Target, the sigma-54 modulation protein from Flavobacteriaceae: MIIEKNMKTNIQFVQMPTSETMKIYVQERLDKLFKKYDWIIRADVFFKKENDPKGKGKICDVELSLPGPKIYATSNAEKFEMAFKETLNDLEKQLKKRKQEMKPYI

Starting minibinder, 63 residues: SPPYTVAELRALARDPGYSTAEKHQFIAEFLKWTIANEKDEALKPYRISAAMDIYTEVEPAAQ

The site centered on a helical stretch of the target, from E20 to K32, with S19, K79 and E81 alongside. The binder met it with helix 2 (L31, K32, I35) and helix 3 (I48, M52, Y55, T56). All structures and binding effects here were computed rather than measured.

## Round 1: P45E

The first mutation was P to E at position 45, in helix 3, where proline had no stable target contact. Compared with the start, it was predicted to enhance affinity greatly. E45 formed salt bridges with target R29 and K32, so charge pairing was the likely reason, although removing a helical proline may also have helped. This variant became the current lead.

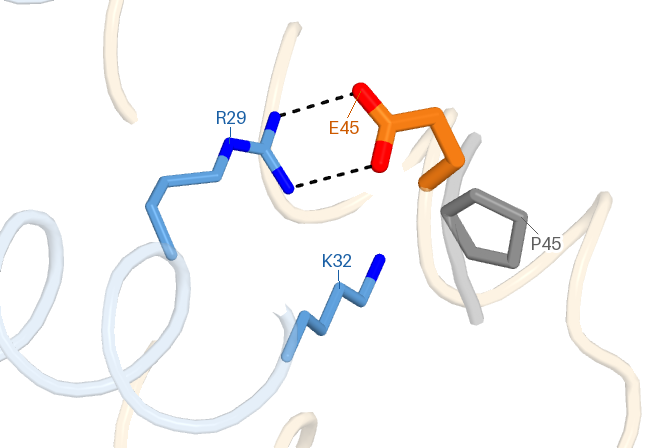
P to E at position 45 with target R29 and K32, showing the old side chain in gray, the new one in orange and target residues in blue. Each close-up shows one of several predicted models, with close polar atoms joined by dashes; only those that persist from model to model count as bonds in the text.

## Round 2: A28T

A to T at position 28 replaced a helix 2 alanine resting against target E20. Engineered into the current lead, it roughly preserved predicted binding. Threonine hydrogen-bonded to target T21 and touched I24, apparently an even trade, and alanine stayed.

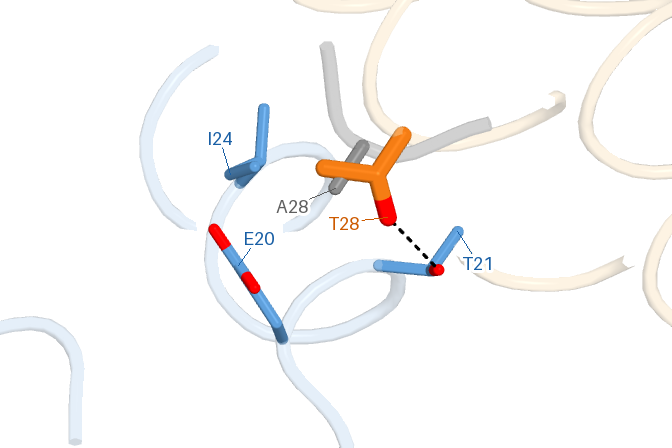
A to T at position 28, with target E20, T21 and I24.

## Round 3: I27H

I to H at position 27 changed a helix 2 residue that only grazed target T21. The computed verdict: strongly unfavorable. Histidine grazed T21 too, so the contacts did not explain the loss. Isoleucine may have supported the binder's own fold.

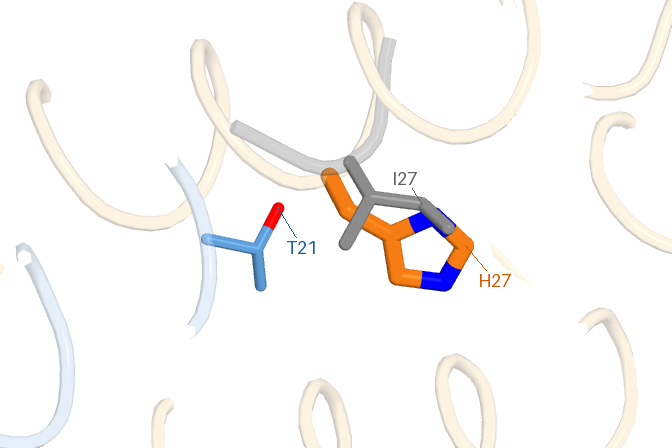
I to H at position 27, with target T21.

## Round 4: E41H

E to H at position 41 removed a helix 3 glutamate in marginal contact with target K32. Compared with the current lead, it was predicted to leave affinity about the same. Histidine found no lasting partner, while binder L31 gained contact with target Y25. Position 41 seemed peripheral, and the mutation was not kept.

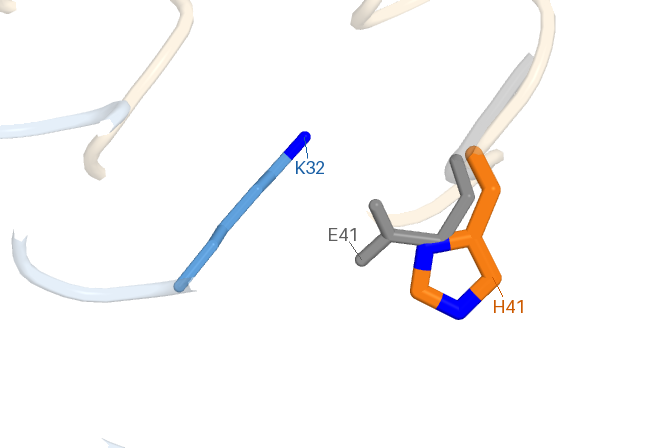
E to H at position 41, with target K32.

## Round 5: E45L

E to L at position 45 replaced the glutamate paired with target R29 and K32. Built into the current lead, it sharply loosened modelled binding. The variant could not be placed reliably on the target, plausibly because leucine offered nothing to those positive charges.

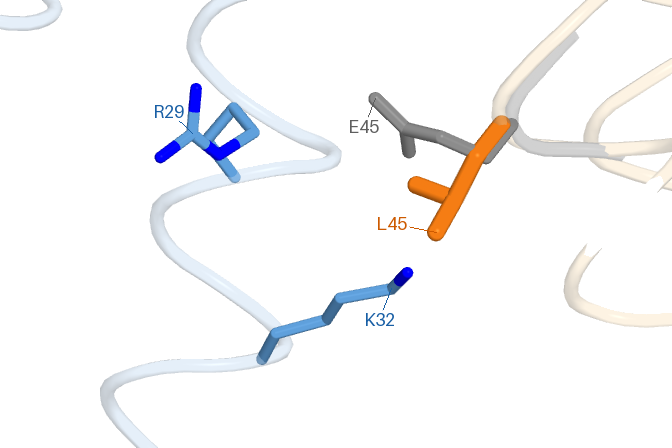
E to L at position 45, with target R29 and K32.

## Round 6: E45Q

E to Q at position 45 swapped the same salt-bridging glutamate for its neutral amide. The prediction: unfavorable. Glutamine hydrogen-bonded to target R29, but the salt bridges were gone. Since the side chains are nearly the same shape, this suggested that charge itself mattered. E45 stayed.

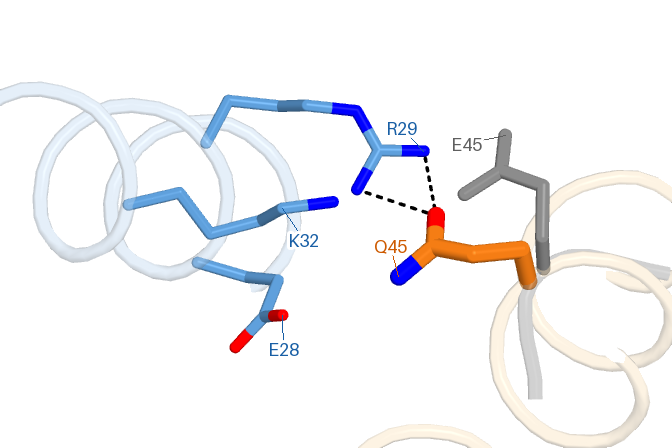
E to Q at position 45, with target E28, R29 and K32.

## Round 7: T56N

T to N at position 56 changed a helix 3 residue lying against target K79. Relative to the current lead, it was predicted to enhance affinity. Asparagine kept that contact and added a hydrogen bond to target E81, probably because its amide reached farther than threonine's hydroxyl. The mutation was carried forward.

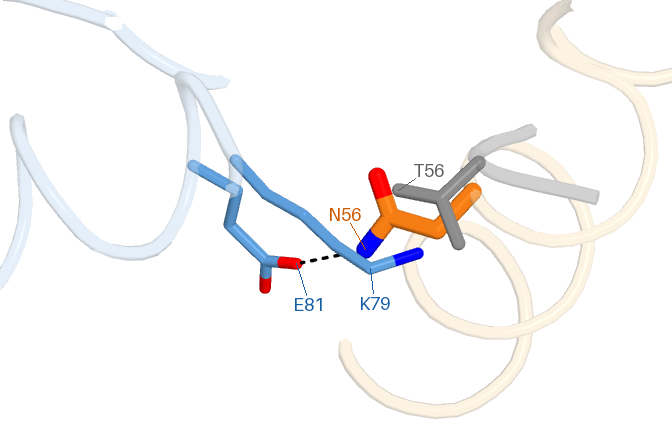
T to N at position 56, with target K79 and E81.

## Round 8: E45Y

E to Y at position 45 put an aromatic ring where glutamate bridged to target R29 and K32. Introduced into the current lead, it greatly weakened predicted binding. Tyrosine only brushed those residues. A new salt bridge from binder K44 to target E28 apparently could not make up for the lost pairing.

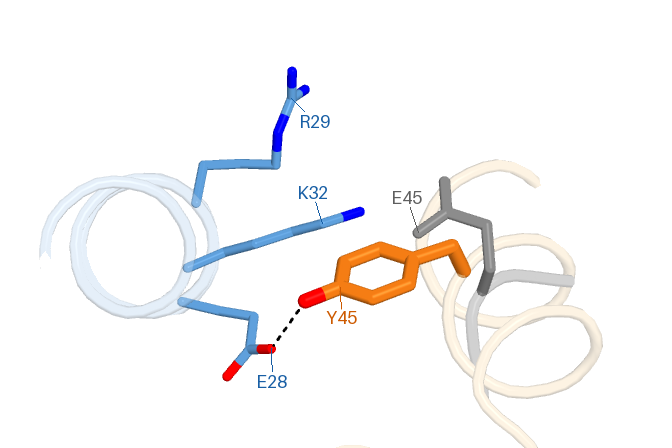
E to Y at position 45, with target E28, R29 and K32.

## Round 9: M52R

M to R at position 52 replaced a helix 3 methionine nestled against target T21, Y25 and E81. The modelled effect: strongly unfavorable. No reliable bound arrangement emerged. Despite the nearby acidic E81, partly burying a charge against T21 and Y25 was probably too costly.

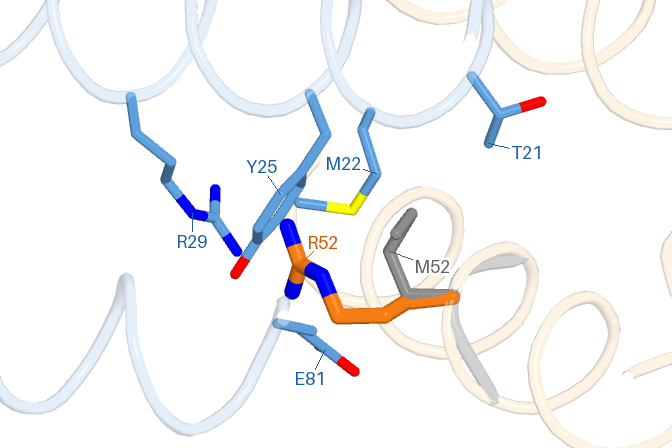
M to R at position 52, with the variant laid onto the earlier design's pose beside target T21, M22, Y25, R29 and E81.

## Round 10: L31H

L to H at position 31 changed the helix 2 leucine that sat against target I24. Compared with the current lead, it was predicted to reduce affinity severely. The binding geometry became uncertain, and a polar ring was likely a poor substitute in this hydrophobic contact.

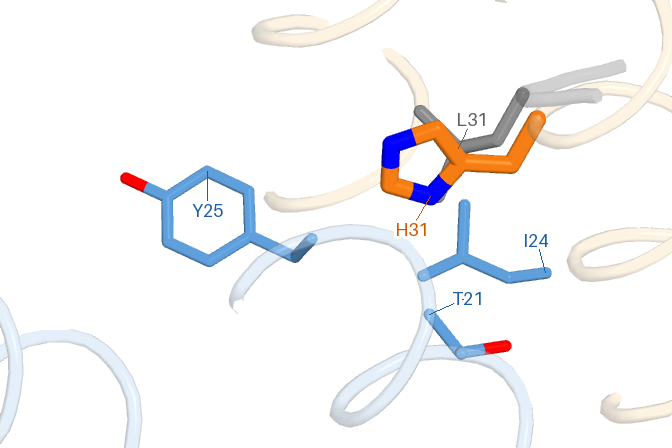
L to H at position 31, with target T21, I24 and Y25.

## Round 11: A28N

A to N at position 28 again replaced the alanine touching target E20. Engineered into the current lead, it tightened predicted binding. Asparagine hydrogen-bonded to target T21 and fitted against T21 and I24, while binder K32 lost its salt bridge to target E20. Threonine had also hydrogen-bonded to T21 without a gain, so the added packing there may have made the difference. N28 joined E45 and N56 in the current lead.

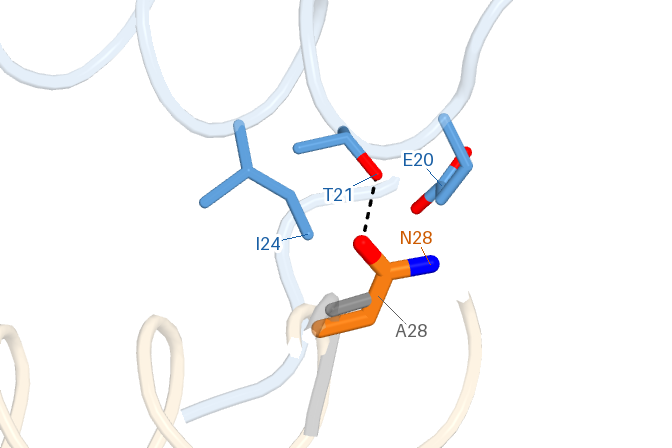
A to N at position 28, with target E20, T21 and I24.

## Round 12: L31F

L to F at position 31 enlarged the side chain contacting target I24. The computed result: strongly unfavorable. Phenylalanine reached target T21, I24 and Y25, but binder M52 lost contact with T21. Together with the histidine result, this suggested that a rigid ring fitted poorly here, even when it touched more of the target.

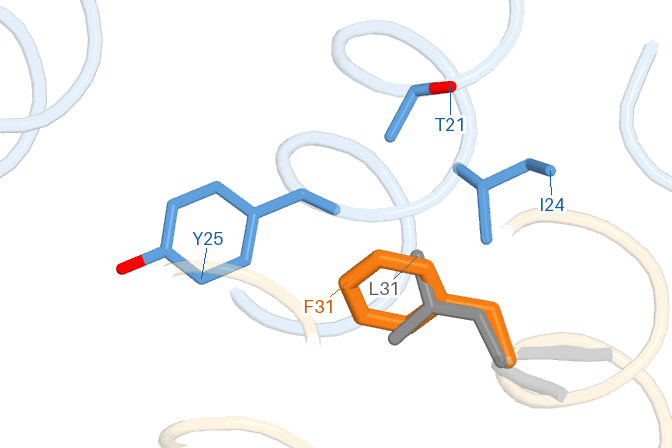
L to F at position 31, with target T21, I24 and Y25.

## Round 13: S49E

S to E at position 49 changed a helix 3 serine that just reached target R29. Against the current lead, it was predicted to roughly preserve affinity. Glutamate hydrogen-bonded to target Y25 and formed salt bridges with R29 and K85, but also sat near target E81. Repulsion and the cost of shedding water may have cancelled the gains, and serine stayed.

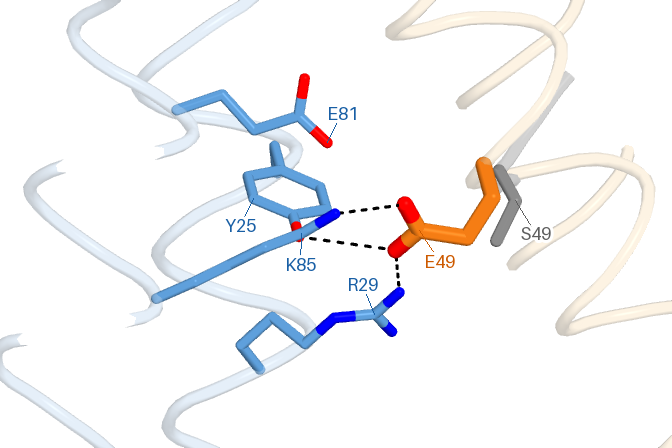
S to E at position 49, with target Y25, R29, E81 and K85.

## Round 14: K44A

K to A at position 44 trimmed a helix 3 lysine that skimmed target E28. Placed in the current lead, it left modelled binding about the same. Alanine made no persistent target contact, suggesting that lysine had contributed little. The mutation was not kept.

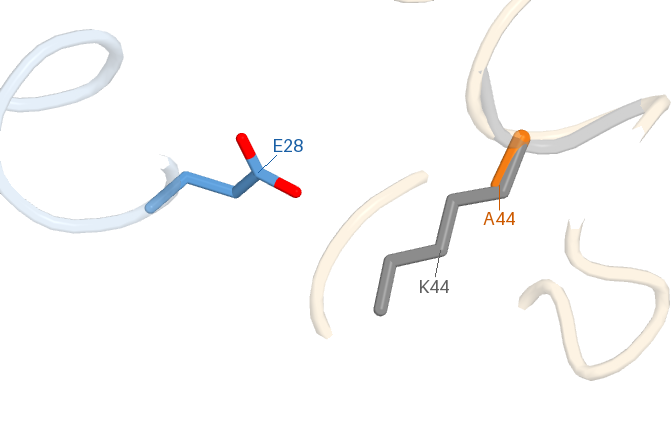
K to A at position 44, with target E28.

## Round 15: N28D

N to D at position 28 put a charge on the residue that hydrogen-bonded to target T21 and lay against T21 and I24. The prediction: essentially no effect. Aspartate kept those contacts, so shape and hydrogen bonding seemed to matter more than charge here. N28 stayed.

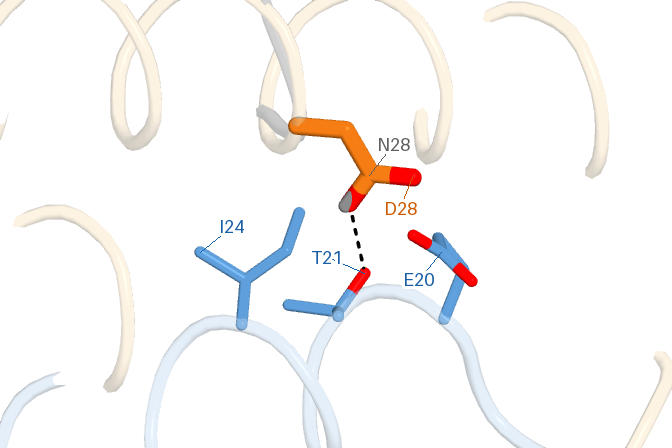
N to D at position 28, with target E20, T21 and I24.

## Round 16: I27Y

I to Y at position 27 replaced the isoleucine that grazed target T21. Compared with the current lead, it was predicted to reduce affinity. Tyrosine made fuller contact with T21, and binder Q63 gained a backbone hydrogen bond with target K58, so the contacts did not account for the decline. As with histidine, a ring may have disturbed the binder's own packing.

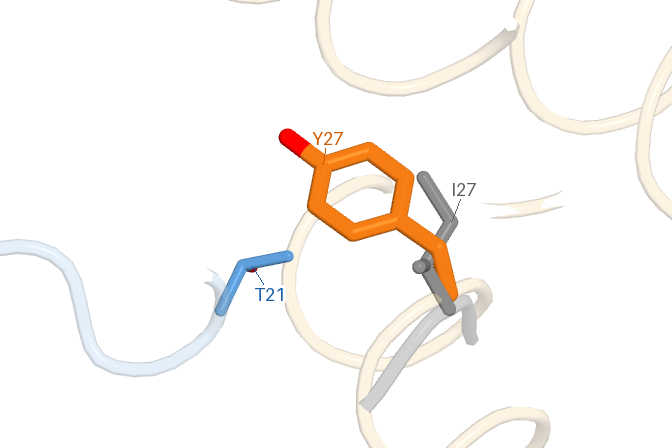
I to Y at position 27, with target T21.

## Round 17: I35M

I to M at position 35 changed a helix 2 isoleucine resting on target E28. Built into the current lead, it loosened predicted binding. Methionine reached target I24 as well as E28, but its longer, flexible chain may have been costlier to hold in place.

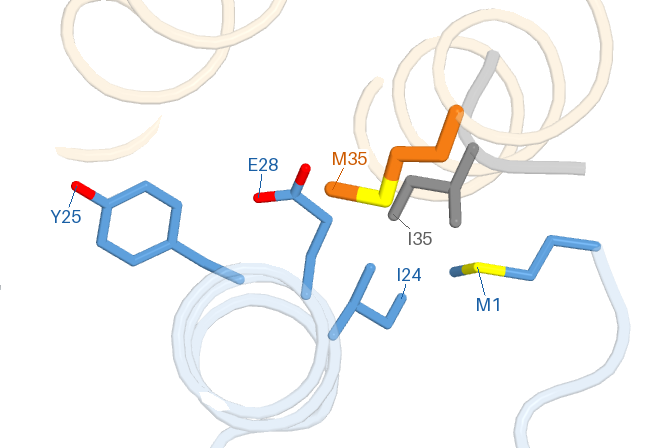
I to M at position 35, with target M1, I24, Y25 and E28.

## Round 18: I35Y

I to Y at position 35 put a large ring at the same contact with target E28. The computed verdict: strongly unfavorable. Like methionine, tyrosine touched target I24 and E28. The larger loss with the bulkier residue suggested limited room, and isoleucine stayed.

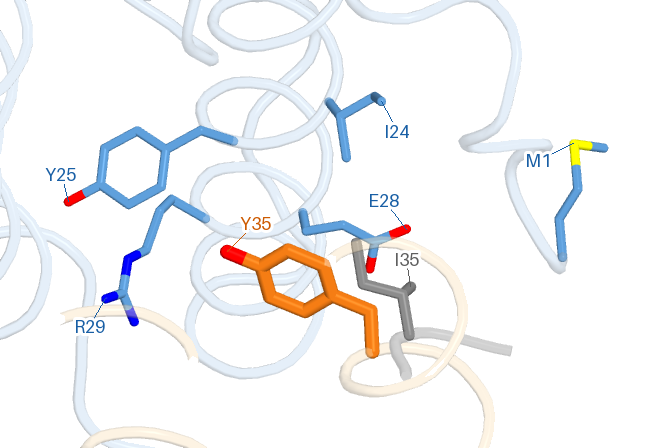
I to Y at position 35, with target M1, I24, Y25, E28 and R29.

## The final design and what the target wants

The best design was the round 11 variant, carrying A to N at position 28, P to E at position 45 and T to N at position 56. It was predicted to bind far better than the start, with a confidently modelled interface.

Final sequence: SPPYTVAELRALARDPGYSTAEKHQFINEFLKWTIANEKDEALKEYRISAAMDIYNEVEPAAQ

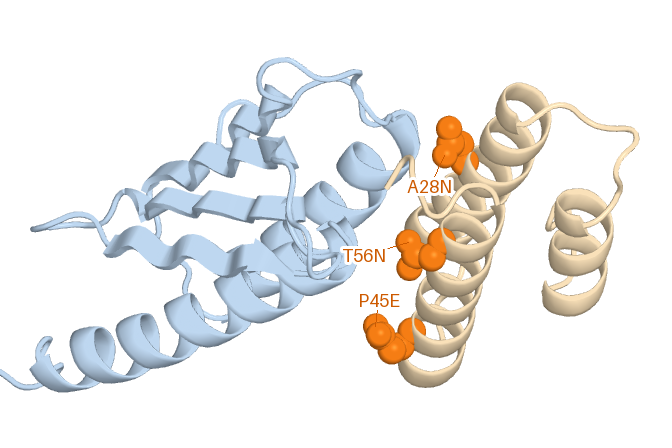
The whole final complex, with the target in pale blue, the binder in pale orange and side chains that differ from the start as orange spheres.

Among polar contacts, the predictions most favored a negative charge at binder position 45, facing target R29 and K32. They also favored asparagine or aspartate at position 28, against target T21 and I24, and asparagine at position 56, within hydrogen-bonding reach of target E81.

For the nonpolar center, they favored keeping binder L31 against target I24, binder I35 against target E28, and binder M52 across target T21, Y25 and E81. Binder I48 (on target Y25 and E28), Y55 (on target S19, T21 and M22) and K32 (on target I24) completed the interface but were never varied. Isoleucine was preferred at position 27 despite its slight contact, while positions 41, 44 and 49 each tolerated the mutation tried.

The predictions argued against a neutral residue at position 45, arginine at 52, methionine at 35, and rings at 27, 31 or 35, even where those rings touched more of the target.